# Fitting a nanobody to the RimM barrel

Our target is the PRC barrel domain of RimM, a ribosome maturation factor, from *Rhizorhabdus wittichii*.

Here is its sequence: PGEYYHVDLIGLPCLVDGAPVGVAAMVEDFGAGDVLEIEKPDGKRFMVPVAKAVTIEPDRLLIDPEFV

And here is our starting nanobody: QVQLQESGGGLVQAGGSLRLSCTTSGFVSSIVRISWFRQAPGEEREFVGAIIIGVDSTYYADSVKGRFTISRDNAKNTFYLQMNSLKTEDTAVYYCAARSRVRLPDGRLTLEEYWGQGTQVTVSS

The site on the target has a largely nonpolar stretch, including Ile10, Gly11, Pro13, Pro20, Val23 and Ala25, and a more charged region where Glu39, Asp42 and Arg45 accompany Pro41. The nanobody meets it with its three binding loops, CDR1, CDR2 and CDR3, and a little framework. I number residues sequentially along each chain, without an antibody numbering scheme.

Keep in mind that all these structures and binding effects are computed, and none is measured.

## The nonpolar stretch

We begin with phenylalanine in place of Val55 in CDR2 and methionine in place of Leu111 in CDR3. With the start as our baseline, the pair lowers predicted affinity. Phe55 keeps the target's Pro13 and Pro20 and adds Leu15. Met111 stays against target Ile10 but trades Ala25 for Gly11, which the binder's Arg101 stops touching. So reaching an extra residue doesn't guarantee a gain.

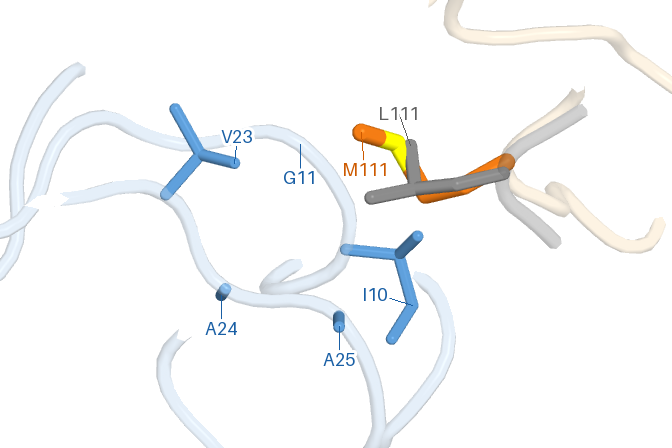
Methionine (orange) in place of Leu111 (gray), with target residues including Ile10, Gly11 and Ala25 in blue. The close-ups each come from a single predicted structure, whose polar contacts are dashed; the text goes by what most predictions agree on, which may be fewer bonds.

Next, take alanine in place of Ile52 in CDR2, with isoleucine in place of Leu111. Once they are introduced, the modelled interaction weakens sharply, and no reliable binding arrangement emerges. Ile52 normally covers the target's Gly22, and Leu111 its Ile10 and Ala25. Shortening one side chain and moving the other's branch could each spoil the fit.

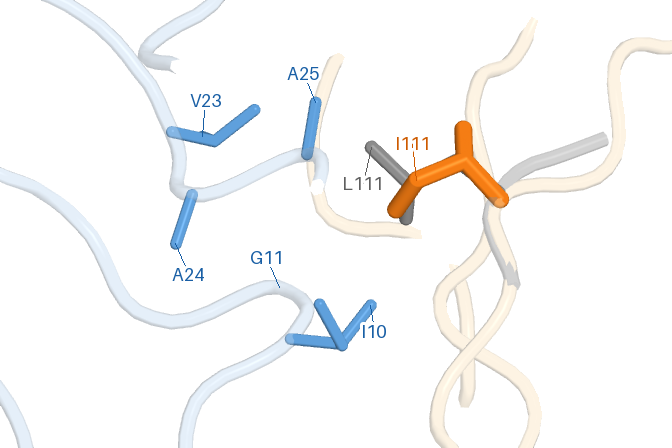
Isoleucine in place of Leu111, overlaid on the earlier pose, near target Ile10, Val23 and Ala25.

## Around the target's Glu39 and Pro41

What about tyrosine in place of Arg99 in CDR3? Predicted engagement falls relative to the start, still the best design so far. Arginine forms a salt bridge with target Glu39, though it sits near the target's positive Arg45. Tyrosine avoids that repulsion, lying against Glu39 and hydrogen bonding to it, but the charge pair is apparently worth more.

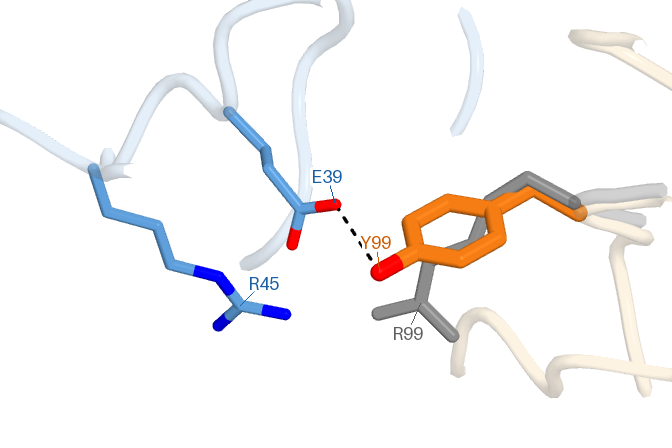
Tyrosine in place of Arg99, with target Glu39 and Arg45.

Against the same baseline, tyrosine in place of Ser35 in CDR1, with tryptophan in place of Tyr59 in CDR2, greatly lowers predicted affinity. Ser35 only grazes target Pro41, while Tyr59 rests on it and hydrogen bonds to the target's Pro20 backbone. The variant can't be placed with confidence, so crowding by two larger rings is only my guess.

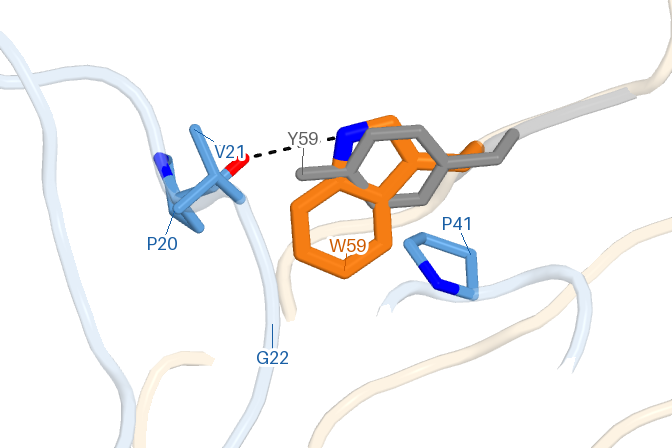
Tryptophan in place of Tyr59, with target Pro20, Val21, Gly22 and Pro41.

## Around the target's Gly11 and Pro13

Once we introduce isoleucine in place of Val32 in CDR1 and tyrosine in place of Arg108 in CDR3, the computed interaction weakens severely, leaving no convincing complex. Val32 lies against target Gly11, whereas Arg108 has no consistent partner here. Glycine lets a neighbour come close, so an extra carbon may not fit, but we can't separate the swaps.

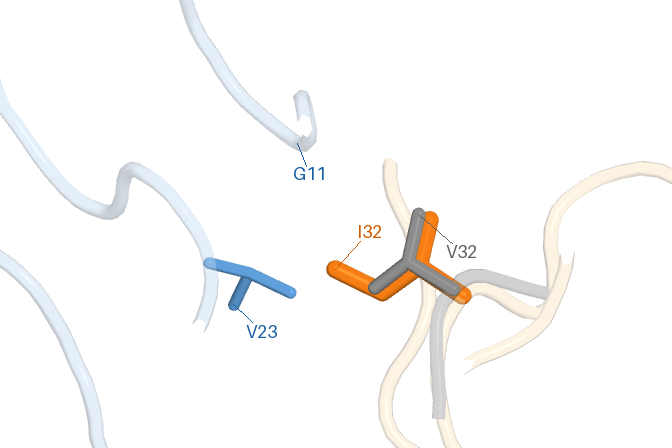
Isoleucine in place of Val32, with target Gly11 and Val23.

Now consider alanine in place of Gly54 in CDR2. Predicted engagement improves. Glycine makes no lasting contact, but alanine's methyl group reaches target Pro13. It probably fills a small nonpolar gap, and it may also stiffen the loop. We carry Ala54 forward in the best design so far.

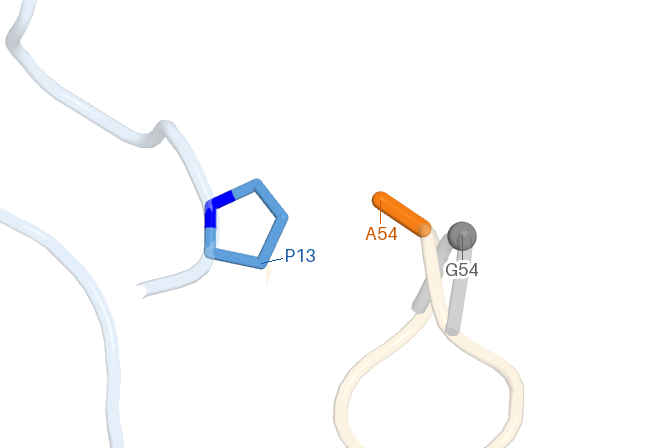
Alanine in place of Gly54, with target Pro13.

From that new baseline, isoleucine in place of Arg101 in CDR3 lowers predicted affinity drastically. Arginine lies on target Gly11 and hydrogen bonds to the backbone of target Ile10. Isoleucine's side chain can't make that bond, which may matter in this design, though we have no trustworthy pose to check.

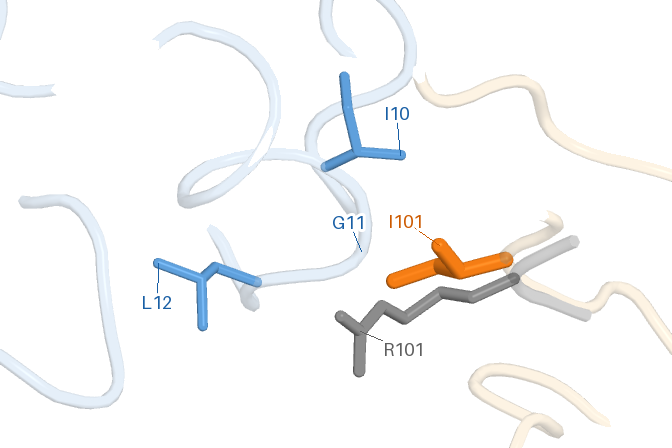
Isoleucine in place of Arg101, overlaid on the earlier pose, near target Ile10, Gly11 and Leu12.

## Along the target's Pro20 to Ala25

Our next variant has tryptophan in place of Tyr59 and, in CDR3, isoleucine in place of Thr110. With both in, the modelled interaction weakens. Tryptophan keeps target Pro20 and Pro41 and adds Val21, but loses the hydrogen bond to the Pro20 backbone. Binder position 110 just brushes target Ile10 either way. I suspect the missing tyrosine hydroxyl, although that swap is never tested alone.

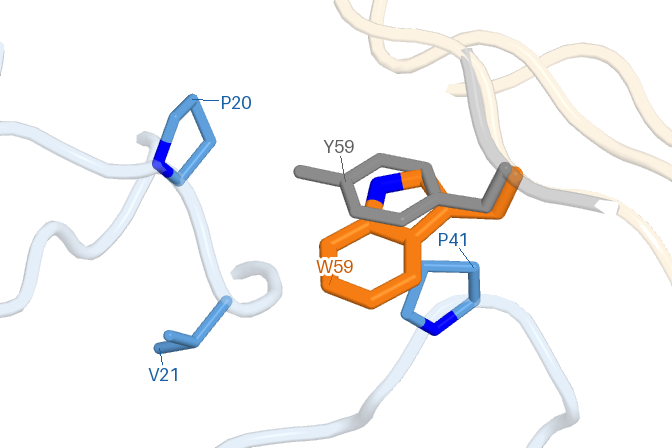
Tryptophan in place of Tyr59, with target Pro20, Val21 and Pro41.

With alanine in place of Ser57 in CDR2, predicted engagement is comparable to the best design so far. Both small side chains sit against target Pro20, suggesting that this hydroxyl adds little. The binder's Arg101 also gains packing against target Ile10, without evident benefit. We keep serine.

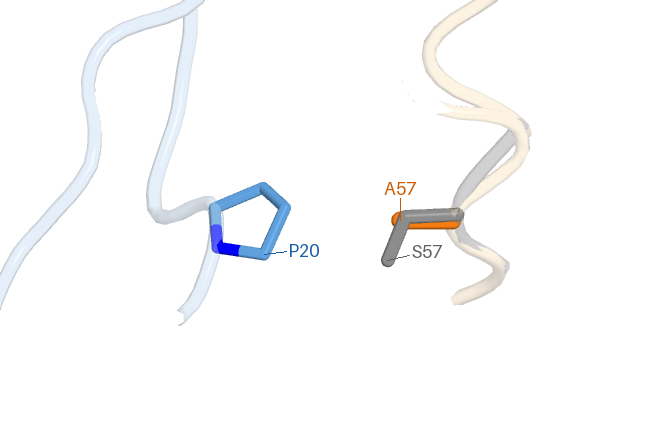
Alanine in place of Ser57, with target Pro20.

Against that unchanged baseline, phenylalanine in place of Leu111 lowers predicted affinity steeply, and the nanobody finds no dependable position. Leucine nestles against target Ile10 and Ala25. Phenylalanine is hydrophobic too, so the likely trouble is the size and shape of its rigid ring.

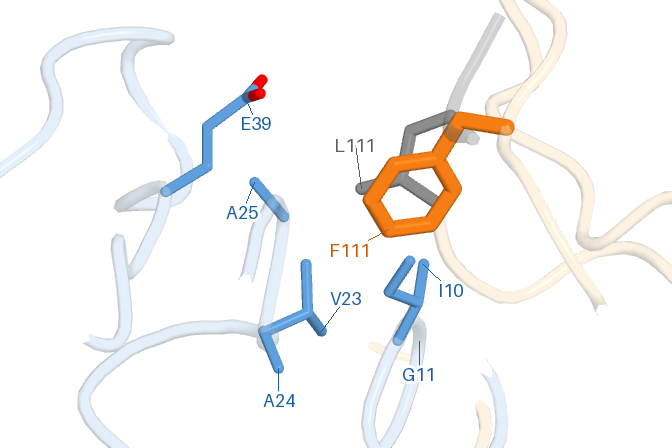
Phenylalanine in place of Leu111, near target Ile10, Val23 and Ala25.

Once isoleucine goes in place of Val55, the computed interaction weakens greatly. Valine touches target Pro13 and Pro20, while the variant has no clear binding mode. Space by those prolines may be limited, but the contacts don't explain so large a loss from one added carbon.

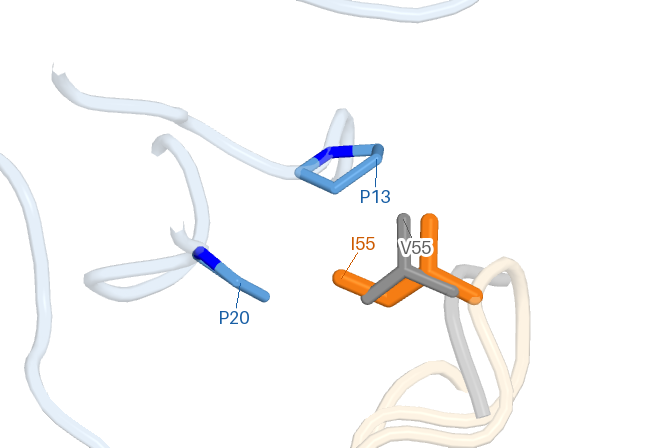
Isoleucine in place of Val55, with target Pro13 and Pro20.

Now take two CDR3 swaps, lysine in place of Arg103 and histidine in place of Leu111. Predicted engagement is much reduced, with no credible pose. Arg103 has no regular target contact, so my suspicion falls on putting a polar ring where leucine meets the target's nonpolar Ile10 and Ala25.

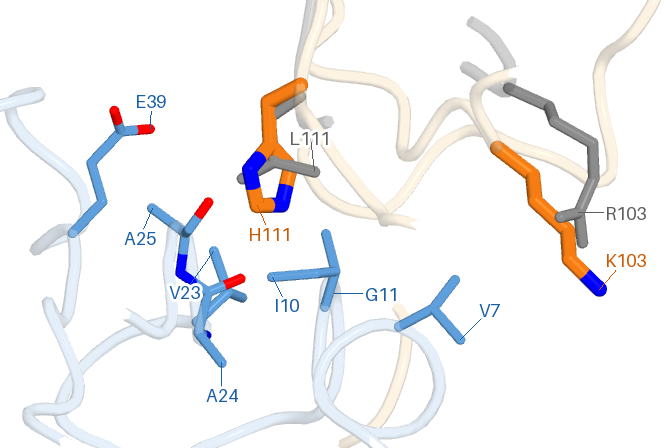
Histidine in place of Leu111 and lysine in place of Arg103, overlaid on the earlier pose, with target Val7, Ile10 and Ala25.

## The loops facing the target's Glu39 and Ile10

Compared with the best design so far, serine in place of Arg33 in CDR1, together with serine in place of Asp106 in CDR3, raises predicted affinity. Look at what we give up: Arg33 has a salt bridge to target Glu39, a hydrogen bond to the target's Lys40 backbone and contact with its Pro41. Neither serine holds onto the target, and nor does Asp106.

Elsewhere, the binder's Tyr59 loses its packing against target Pro20, but Arg101 gains target Ile10, and Arg99 settles against target Glu39, clear of Arg45. Perhaps one well-seated arginine serves that glutamate better than two. We can't credit either swap alone, and both go forward.

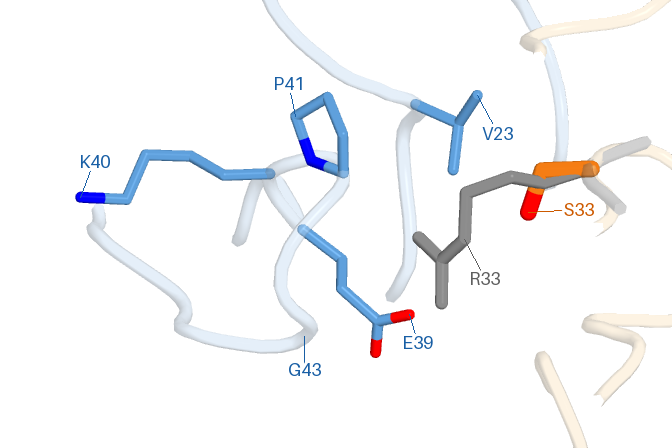
Serine in place of Arg33, near target Glu39, Lys40 and Pro41.

Once we put tyrosine in place of Arg101 in this design, the modelled interaction weakens. Arginine lies along target Ile10 and Gly11, whereas tyrosine only skims Ile10. The stiff ring seems less able to follow this surface.

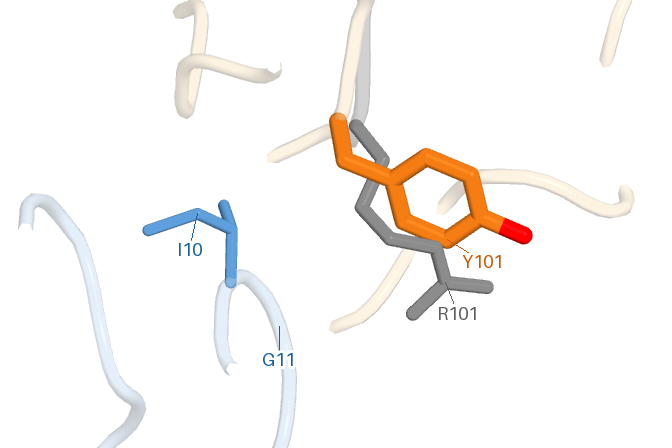
Tyrosine in place of Arg101, with target Ile10 and Gly11.

How about threonine in place of Val28 in CDR1, with arginine in place of Glu113 in CDR3? Predicted engagement drops a long way. Binder position 28 has no stable contact before or after. Arg113 gains a salt bridge with target Glu39, but the binder's Arg99 loses its packing there. The arginines may be competing for one partner.

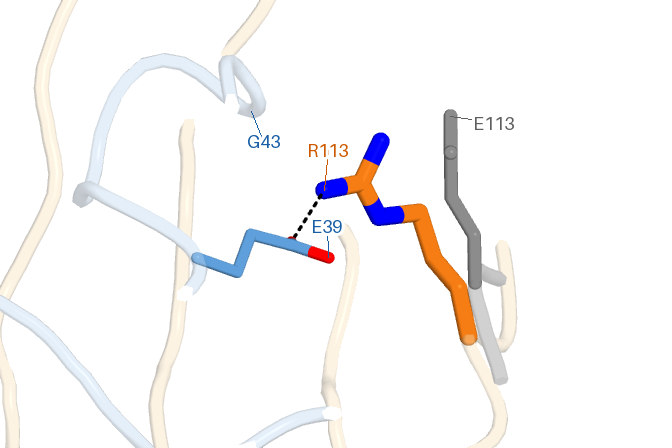
Arginine in place of Glu113, with target Glu39 and Gly43.

From the same baseline, isoleucine in place of Arg101, plus isoleucine in place of Thr110, raises predicted affinity. Ile101 keeps target Gly11 but lets go of Ile10. Ile110 brushes target Ala25 as well as Ile10. These modest contacts don't explain the gain.

Remember that each swap appears in an earlier losing variant. Now they are together, Ser33 and Ser106 are present, and the arginine being replaced no longer makes its backbone hydrogen bond, perhaps making it cheaper to lose. We carry both isoleucines forward.

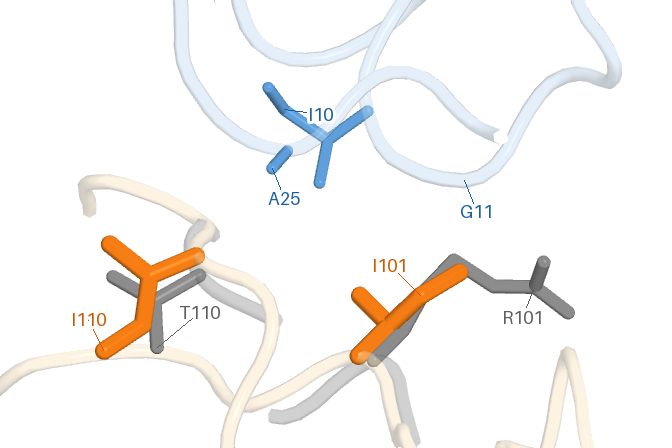
Isoleucines in place of Arg101 and Thr110, with target Ile10, Gly11 and Ala25.

## Around the target's Val23

Once arginine is introduced in place of Leu111, the computed interaction weakens sharply, and no well-defined complex forms. By now leucine touches target Ile10, Val23 and Ala25. A long, charged side chain would probably be costly to bury among them.

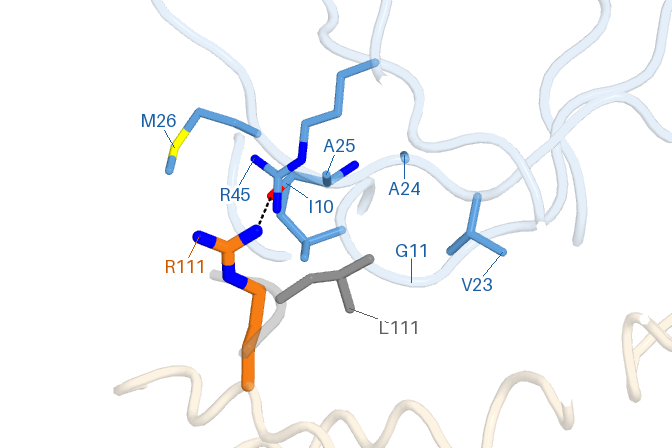
Arginine in place of Leu111, near target Ile10, Val23, Ala25 and Arg45.

With tyrosine in place of Ala50 in CDR2, predicted engagement falls far below the best design so far. Alanine's methyl group already meets target Pro41, so there is probably no room for a ring, though the variant's pose is too uncertain to tell.

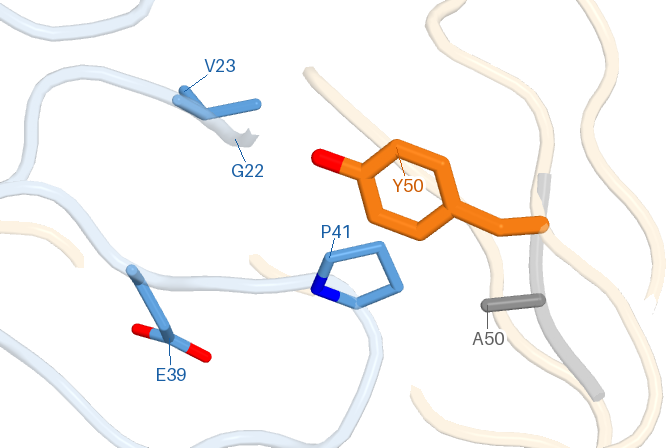
Tyrosine in place of Ala50, with target Gly22, Val23, Glu39 and Pro41.

## The whole interface

Our best design overall carries Ser33, Ala54, Ile101, Ser106 and Ile110. It is predicted to bind far better than the start, with a confidently modelled interface.

Here is its sequence: QVQLQESGGGLVQAGGSLRLSCTTSGFVSSIVSISWFRQAPGEEREFVGAIIIAVDSTYYADSVKGRFTISRDNAKNTFYLQMNSLKTEDTAVYYCAARSIVRLPSGRLILEEYWGQGTQVTVSS

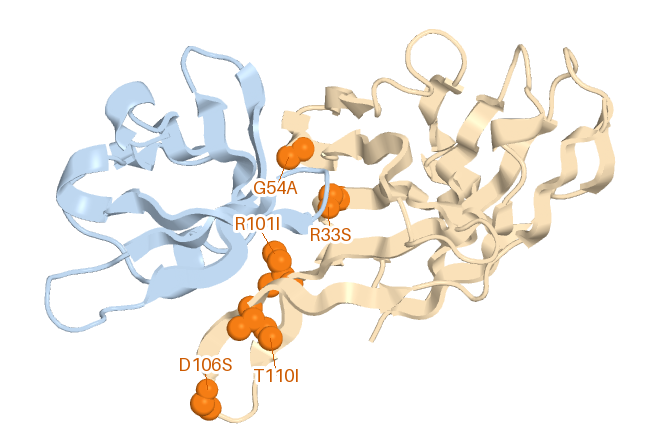
The final complex, with the target pale blue, the binder pale orange and the side chains that differ from the start as orange spheres.

So what does this target want? Over its nonpolar stretch, the predictions favor closely fitted aliphatic side chains. The binder's Leu111 meets target Ile10, Val23 and Ala25, and its Leu109 meets target Val7 and Ile10. The binder's Val32 and Ile101 cover target Gly11, although Ile101 is favored only in the company of the other retained swaps. In CDR2, Ile52 covers target Gly22 and Val23, while Ala54, Val55 and a serine or alanine at 57 fit against target Pro13 and Pro20.

Around target Pro41, the favored binder keeps framework Phe47, a small Ala50, and Tyr59 with its hydrogen bond to the target's Pro20 backbone. For charge pairs, it offers Arg99 to target Glu39 and, in the final model, Arg108 to target Glu28.

The predictions argue against replacing the binder's Leu111, adding bulk at its positions 50, 55 or 59, putting tyrosine at 99 or 101, or bringing another arginine to target Glu39, though some of those warnings rest on paired swaps. Above all, they favor side chains that fit the available space and suit their neighbours.